Interviewer: The target is the transcriptional repressor NrdR: MLCPNCHQNASRVIDSRPTDEGRTIRRRRECENCGYRFTTFERVEQSPLLVIKNDGTREAFSREKILNGVAAACQKRPVTSEQLNKLVDNVENRIRAKGVSEIYSKEIGELVMDQLADIDDVAYIRFASIYRQFTDMSSFMKTMEDMMDRHSKAK

The starting design is an 87-residue minibinder: NEEIEKLKKELMALYKPFAKPYNEFMKYLKEYKKINPDYLDADEKKDDEEKDKLVEKMNKAAKIMIKLLKEMREITKKIKEIEKKLQ

Predicted structure:
Amino acid sequence: MLCPNCHQNASRVIDSRPTDEGRTIRRRRECENCGYRFTTFERVEQSPLLVIKNDGTREAFSREKILNGVAAACQKRPVTSEQLNKLVDNVENRIRAKGVSEIYSKEIGELVMDQLADIDDVAYIRFASIYRQFTDMSSFMKTMEDMMDRHSKAK
Amino acid sequence: NEEIEKLKKELMALYKPFAKPYNEFMKYLKEYKKINPDYLDADEKKDDEEKDKLVEKMNKAAKIMIKLLKEMREITKKIKEIEKKLQ
Repeated sequence: MLCPNCHQNASRVIDSRPTDEGRTIRRRRECENCGYRFTTFERVEQSPLLVIKNDGTREAFSREKILNGVAAACQKRPVTSEQLNKLVDNVENRIRAKGVSEIYSKEIGELVMDQLADIDDVAYIRFASIYRQFTDMSSFMKTMEDMMDRHSKAK
Repeated sequence: NEEIEKLKKELMALYKPFAKPYNEFMKYLKEYKKINPDYLDADEKKDDEEKDKLVEKMNKAAKIMIKLLKEMREITKKIKEIEKKLQ
């Protein structure tokens, strides 16, 4: 860590404390070369993420957009807000684990369906009906079998 | 070979009864997609009565589609068993 005062890479941590509900570590540092004291914040890096829509346009990733879309598919279904929030958290975590800067909206839809398969069969089909294209019978049979195998184990 | 031709005939006989639930599923999928713009319009206008009506239709269609998928799944299992024997 370069010292802001003397620009030598010679600092030591003199104090560390969690902050922001444990999402950030606040550290007090002292330069071993010039004695200058400064504060750093350490958090998990979240790279900018863009969503490539079906028309080829890009927009910033939005957790709230995913939550709203899933909530619409779950209307009048026995799915709690806690289940919905956990679903979206899992989807975001899986996307960020890919380490990419861009993702297709179709890929996000598939990740959502993976989670919904374990929650509610009607909501799963409602969501899948928007995001799946069934172009021929052979392709449909393969997709259907994959969906039913996952669904049958959920409940 | 005689066994291979028998298996091919059994496979072809399964595709025909698959088509009926498949076509019916695609019919409900098409109706569901037609309802979606009407739902979005009712949601923007905050017309709760129309939204509830459309949600009931969508949920009913989805339940029928699940039943059709279960029917097709049973046929797909038989198809996969025959295809494995042909390898």

Where do they meet?

Designer: Two binder helices cover a largely helical site. The target offers a hydrophobic stretch including V122, I125, M137, F140, M141, M144 and M148, flanked by Q75, K76, R77 and R126 at one end and acidic E145 and D149 at the other. Every structure and binding verdict here is a computed prediction, not a measurement. Each variant is built on the best design so far, the template.

Interviewer: What comes of V to A at position 55 and K to R at position 80?

Designer: Predicted affinity increases, and this variant becomes the template. The smaller A55 still touches target Q75 and K76, and R80 keeps the salt bridge to target E145. Binder D52 replaces Y39 in hydrogen bonding to target Q75. These similar contacts leave the gain unexplained.

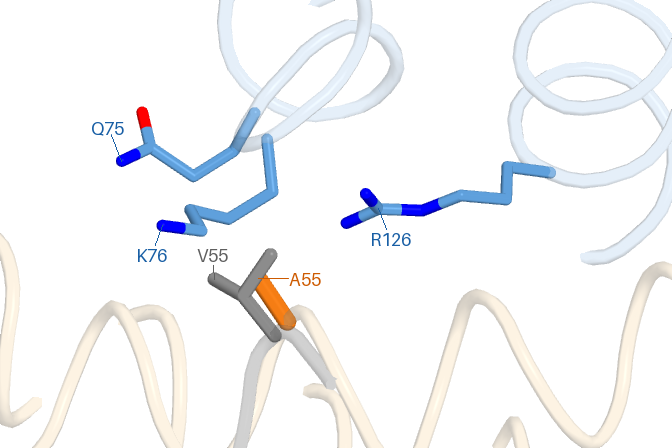
V to A at position 55 near target Q75 and K76, with the old side chain gray, the new one orange and target residues blue. Here and below, any dashes link polar atoms that lie close in one sampled model; the discussion ignores those that don't recur across predictions.

Interviewer: And Y to L at position 15, N to D at 59, I to S at 66 and L to A at 69?

Designer: Predicted affinity decreases sharply, and no reliable bound arrangement emerges. The template's N59 hydrogen bonds to target R126 and the Q75 backbone, while binder Y15, I66 and L69 cover hydrophobic surface. Aspartate cannot donate that backbone bond, and the smaller residues probably sacrifice packing.

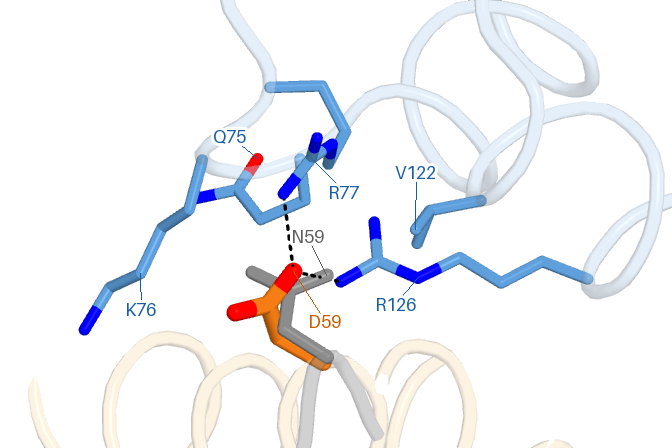
N to D at position 59, beside target Q75, V122 and R126.

Interviewer: What about D to W at position 52, A to I at 62, M to D at 72 and R to V at 73?

Designer: This variant is predicted to bind far more weakly. The binder shifts, and although I62 gains contact with target V122, I125 and R126, V73 loses the salt bridge to target D149. D72 gives up methionine's packing against target F140 and M144 and puts a charge beside target M137, probably a poor trade.

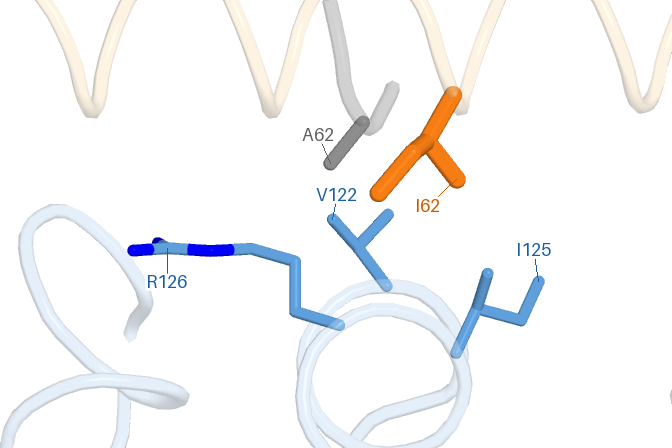
A to I at position 62, with target V122, I125 and R126.

Interviewer: K to T at position 70 and R to L at 80?

Designer: The pair is predicted to be harmless but no improvement, so the template stays. Either residue at 70 only grazes target M148. L80 trades the salt bridge to target E145 for added contact with target M141, suggesting that this bridge is dispensable.

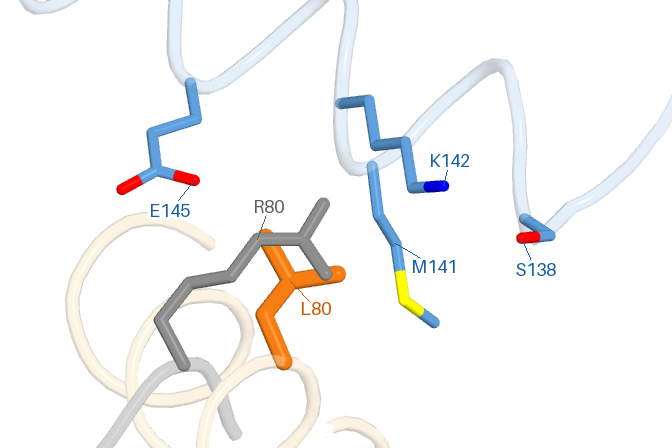
R to L at position 80, near target M141 and E145.

Interviewer: How do N to D at position 59 and K to Y at 63 fare?

Designer: They are predicted to be very harmful, leaving the binder's placement uncertain. Removing binder K63's positive charge near target R77 looks attractive, but tyrosine may crowd target V122, and D59 again lacks the donor for the target Q75 backbone. Suspicion falls on D59, though it never appears alone.

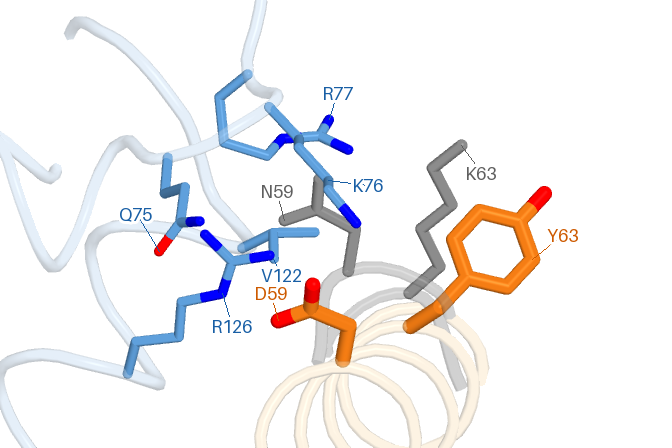
N to D at position 59 and K to Y at 63, with target Q75, R77, V122 and R126.

Interviewer: Take F to Y at position 18, D to K at 41, A to V at 62 and T to R at 76.

Designer: The variant is predicted to bind more tightly, and all four edits enter the template. V62 rests against target V122 and I125, which alanine hardly reaches. R76 swaps threonine's contact with target M144 for a salt bridge to target E145. Both plausibly help, but the binder also shifts: Y18 loses phenylalanine's contacts, and F25 moves onto target M141 and M144. Position 41 has no steady contact either way.

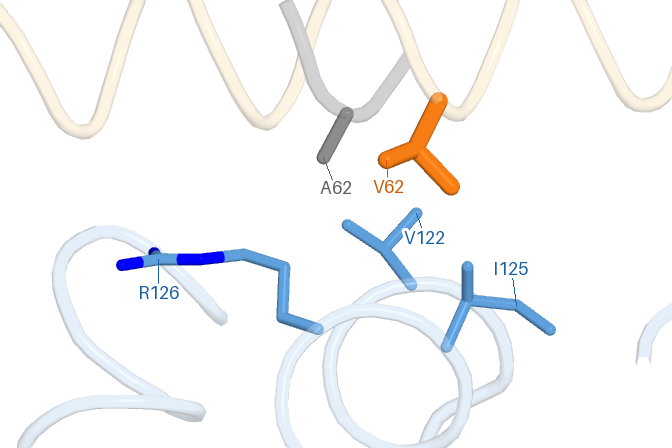
A to V at position 62, beside target V122, I125 and R126.

Interviewer: F to M at position 25 and K to L at 70?

Designer: Predicted affinity is essentially unchanged, and neither edit is kept. M25 retains phenylalanine's contacts with target M141 and M144 and adds M137, while L70, like lysine, touches target M148. A flexible hydrophobic chain apparently can stand in for the ring.

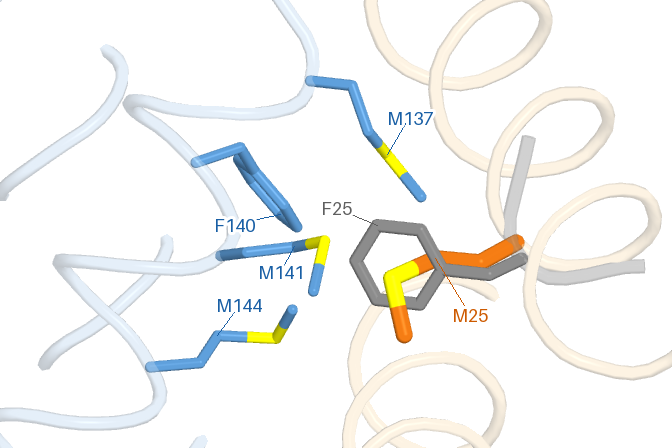
F to M at position 25, among target M137, F140, M141 and M144.

Interviewer: What of F to Y at position 25, E to Q at 56, V to H at 62 and K to R at 63?

Designer: Predicted affinity decreases greatly, with no dependable model of the complex. Glutamine cannot keep binder E56's salt bridge to target K76. Y25 and H62 would also bring polar groups to hydrophobic patches, at target M141 and M144 and at V122 and I125 respectively. Any of these could contribute.

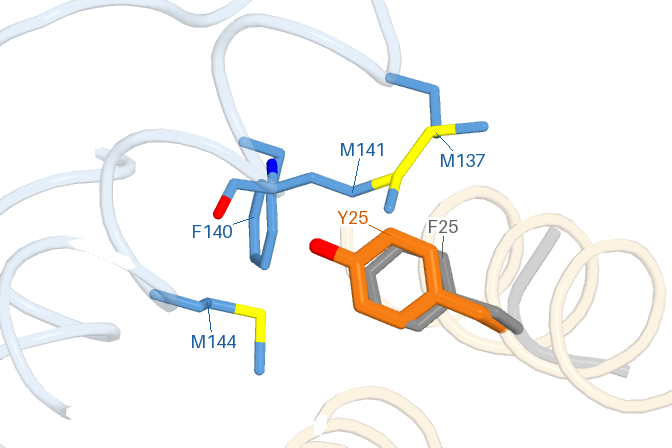
F to Y at position 25, overlaid on the template's pose near target M141 and M144.

Interviewer: N to E at position 36 and L to R at 69?

Designer: Much weaker binding is predicted, and the binder finds no convincing placement. Its N36 only brushes target S129 and I130, whereas L69 lies against target M144, E145 and M148. A charge between those methionines is the likelier problem, despite the nearby glutamate.

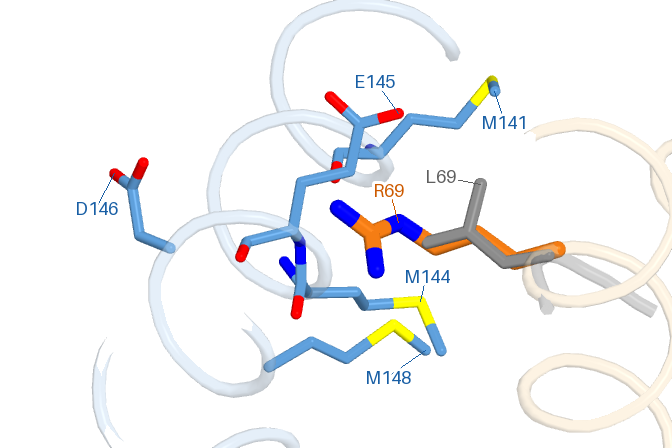
L to R at position 69, overlaid on the template's pose near target M144, E145 and M148.

Interviewer: And L to M at position 29, Y to D at 32, K to N at 33 and K to L at 51?

Designer: Together they are predicted to be very harmful. D32 still hydrogen bonds to target S129 but loses the ring's packing against target R126, S129 and F140, suggesting that the bond alone is insufficient. M29 keeps leucine's contacts, N33 remains peripheral, and L51 mostly withdraws from target Q75.

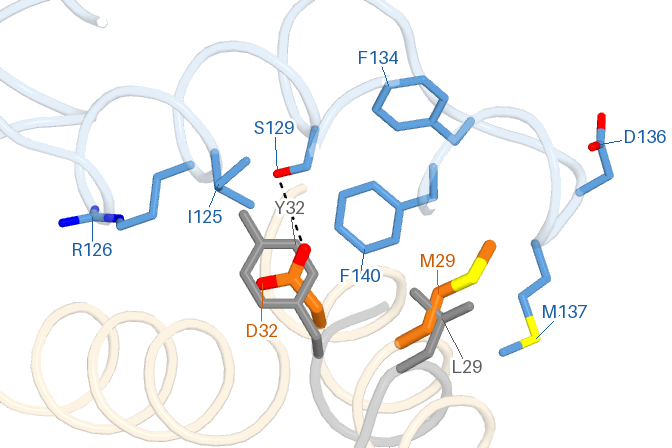
L to M at position 29 and Y to D at 32, with target R126, S129, M137 and F140.

Interviewer: K to R at position 51 and M to K at 58?

Designer: There is a large decrease in predicted affinity, with no trustworthy bound structure. In the template, K51 touches target Q75 and M58 lies against target R126. R51 conserves its charge, but K58 would set a new positive charge beside the target's arginine, so repulsion is plausible.

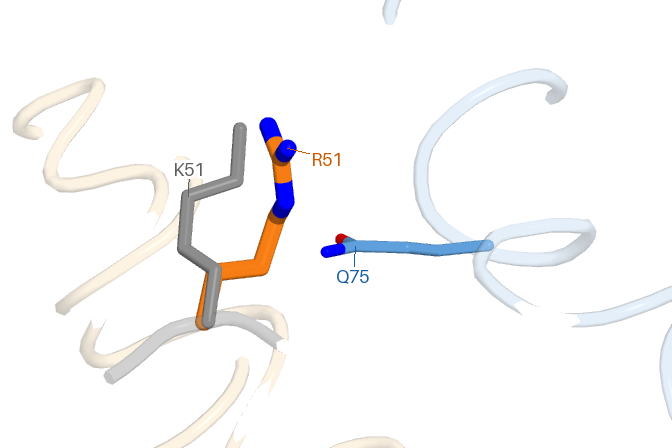
K to R at position 51, overlaid on the template's pose beside target Q75.

Interviewer: How about D to I at position 52 and L to M at 69?

Designer: Predicted affinity holds about level, so the template stands. M69 keeps leucine's contacts and also reaches target M141. I52 still touches target K76 but loses the hydrogen bond to target Q75. A gain and a loss may cancel.

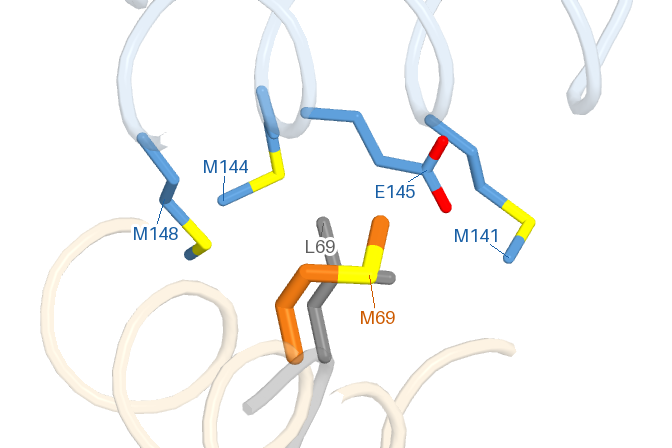
L to M at position 69, among target M141, M144, E145 and M148.

Interviewer: Y to A at position 32 and I to K at 66?

Designer: This variant is predicted to bind much more weakly. A32 loses all of tyrosine's steady contacts. K66 forms a salt bridge with target D121 but gives up isoleucine's packing against target M144 and M148. The new bridge apparently cannot repay the lost packing.

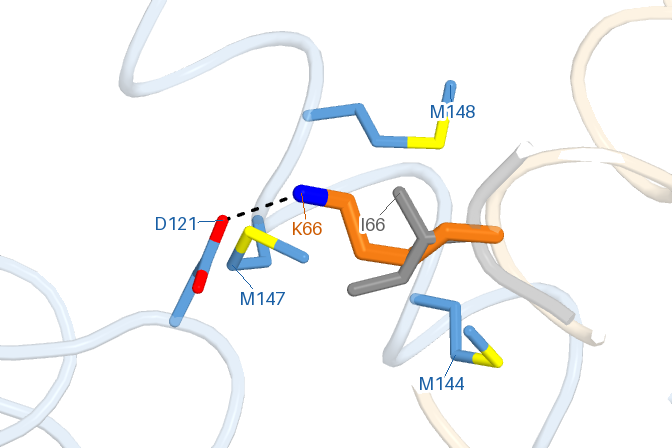
I to K at position 66, with target D121, M144, M147 and M148.

Interviewer: F to I at position 25 and A to Y at 55?

Designer: Predicted affinity decreases steeply. I25 keeps target M141 but loses M144. Y55 adds contact with target K76, yet binder Y39 loses its hydrogen bond to target Q75, and binder K51 stops touching that residue. The bulky ring may disturb its neighbors.

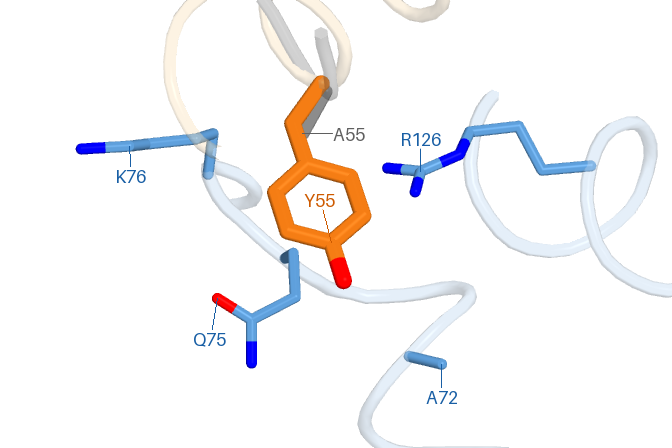
A to Y at position 55, near target A72, Q75, K76 and R126.

Interviewer: Y to F at position 39 and L to M at 69?

Designer: The pair is predicted to be helpful and joins the template. F39 still touches target A72, but loses contact with target Q75 and the hydrogen bonds to both. M69 again adds target M141. Since M69 with I52 brings no predicted gain, either F39 contributes here or I52 masks a benefit there.

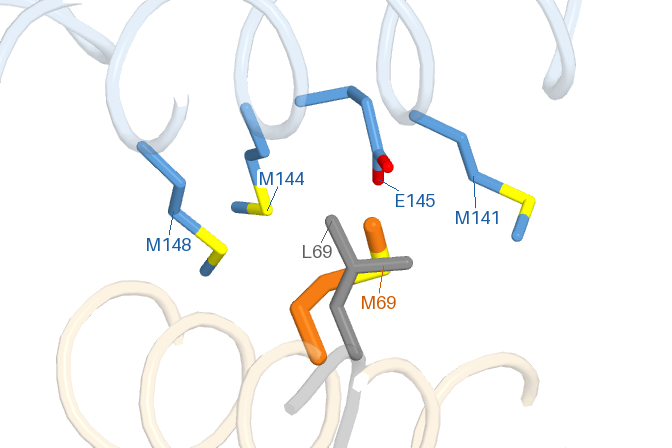
L to M at position 69, beside target M141, M144, E145 and M148.

Interviewer: Which design is best overall?

Designer: This latest template, which is predicted to bind far more tightly than the start. It carries Y18, F39, K41, A55, V62, M69, R76 and R80: NEEIEKLKKELMALYKPYAKPYNEFMKYLKEYKKINPDFLKADEKKDDEEKDKLAEKMNKAVKIMIKLMKEMREIRKKIREIEKKLQ

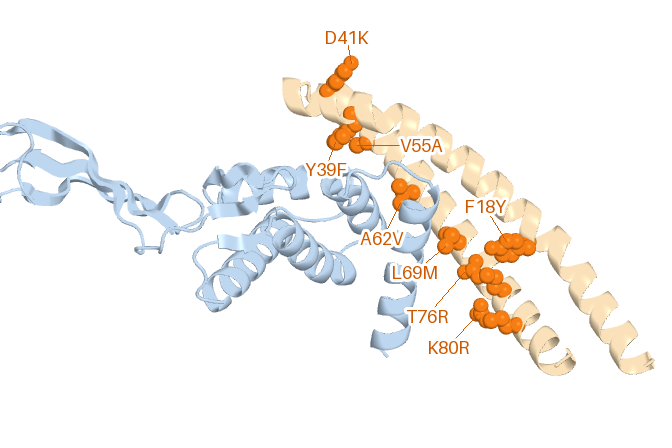
The final complex, with the target pale blue, the binder pale orange and side chains that differ from the start as orange spheres.

Interviewer: What does this target want from a binder?

Designer: The predictions favor a hydrophobic center: phenylalanine or methionine at binder position 25, valine at 62, isoleucine at 66 and methionine or leucine at 69, supported by M26, L29 and M65. Binder Y32 supplies both ring packing and a hydrogen bond. At one edge, they favor a small residue at 55, N59 bonding to target Q75 and R126, and E56 pairing with target K76. At the other, binder R73 and R76 meet target D149 and E145.

Because the edits come in groups, individual lessons remain inferences. Still, the predictions favor avoiding charges at binder positions 66, 69 and 72, lysine at 58, aspartate at 59, a bulky ring at 55 and loss of the ring at 32.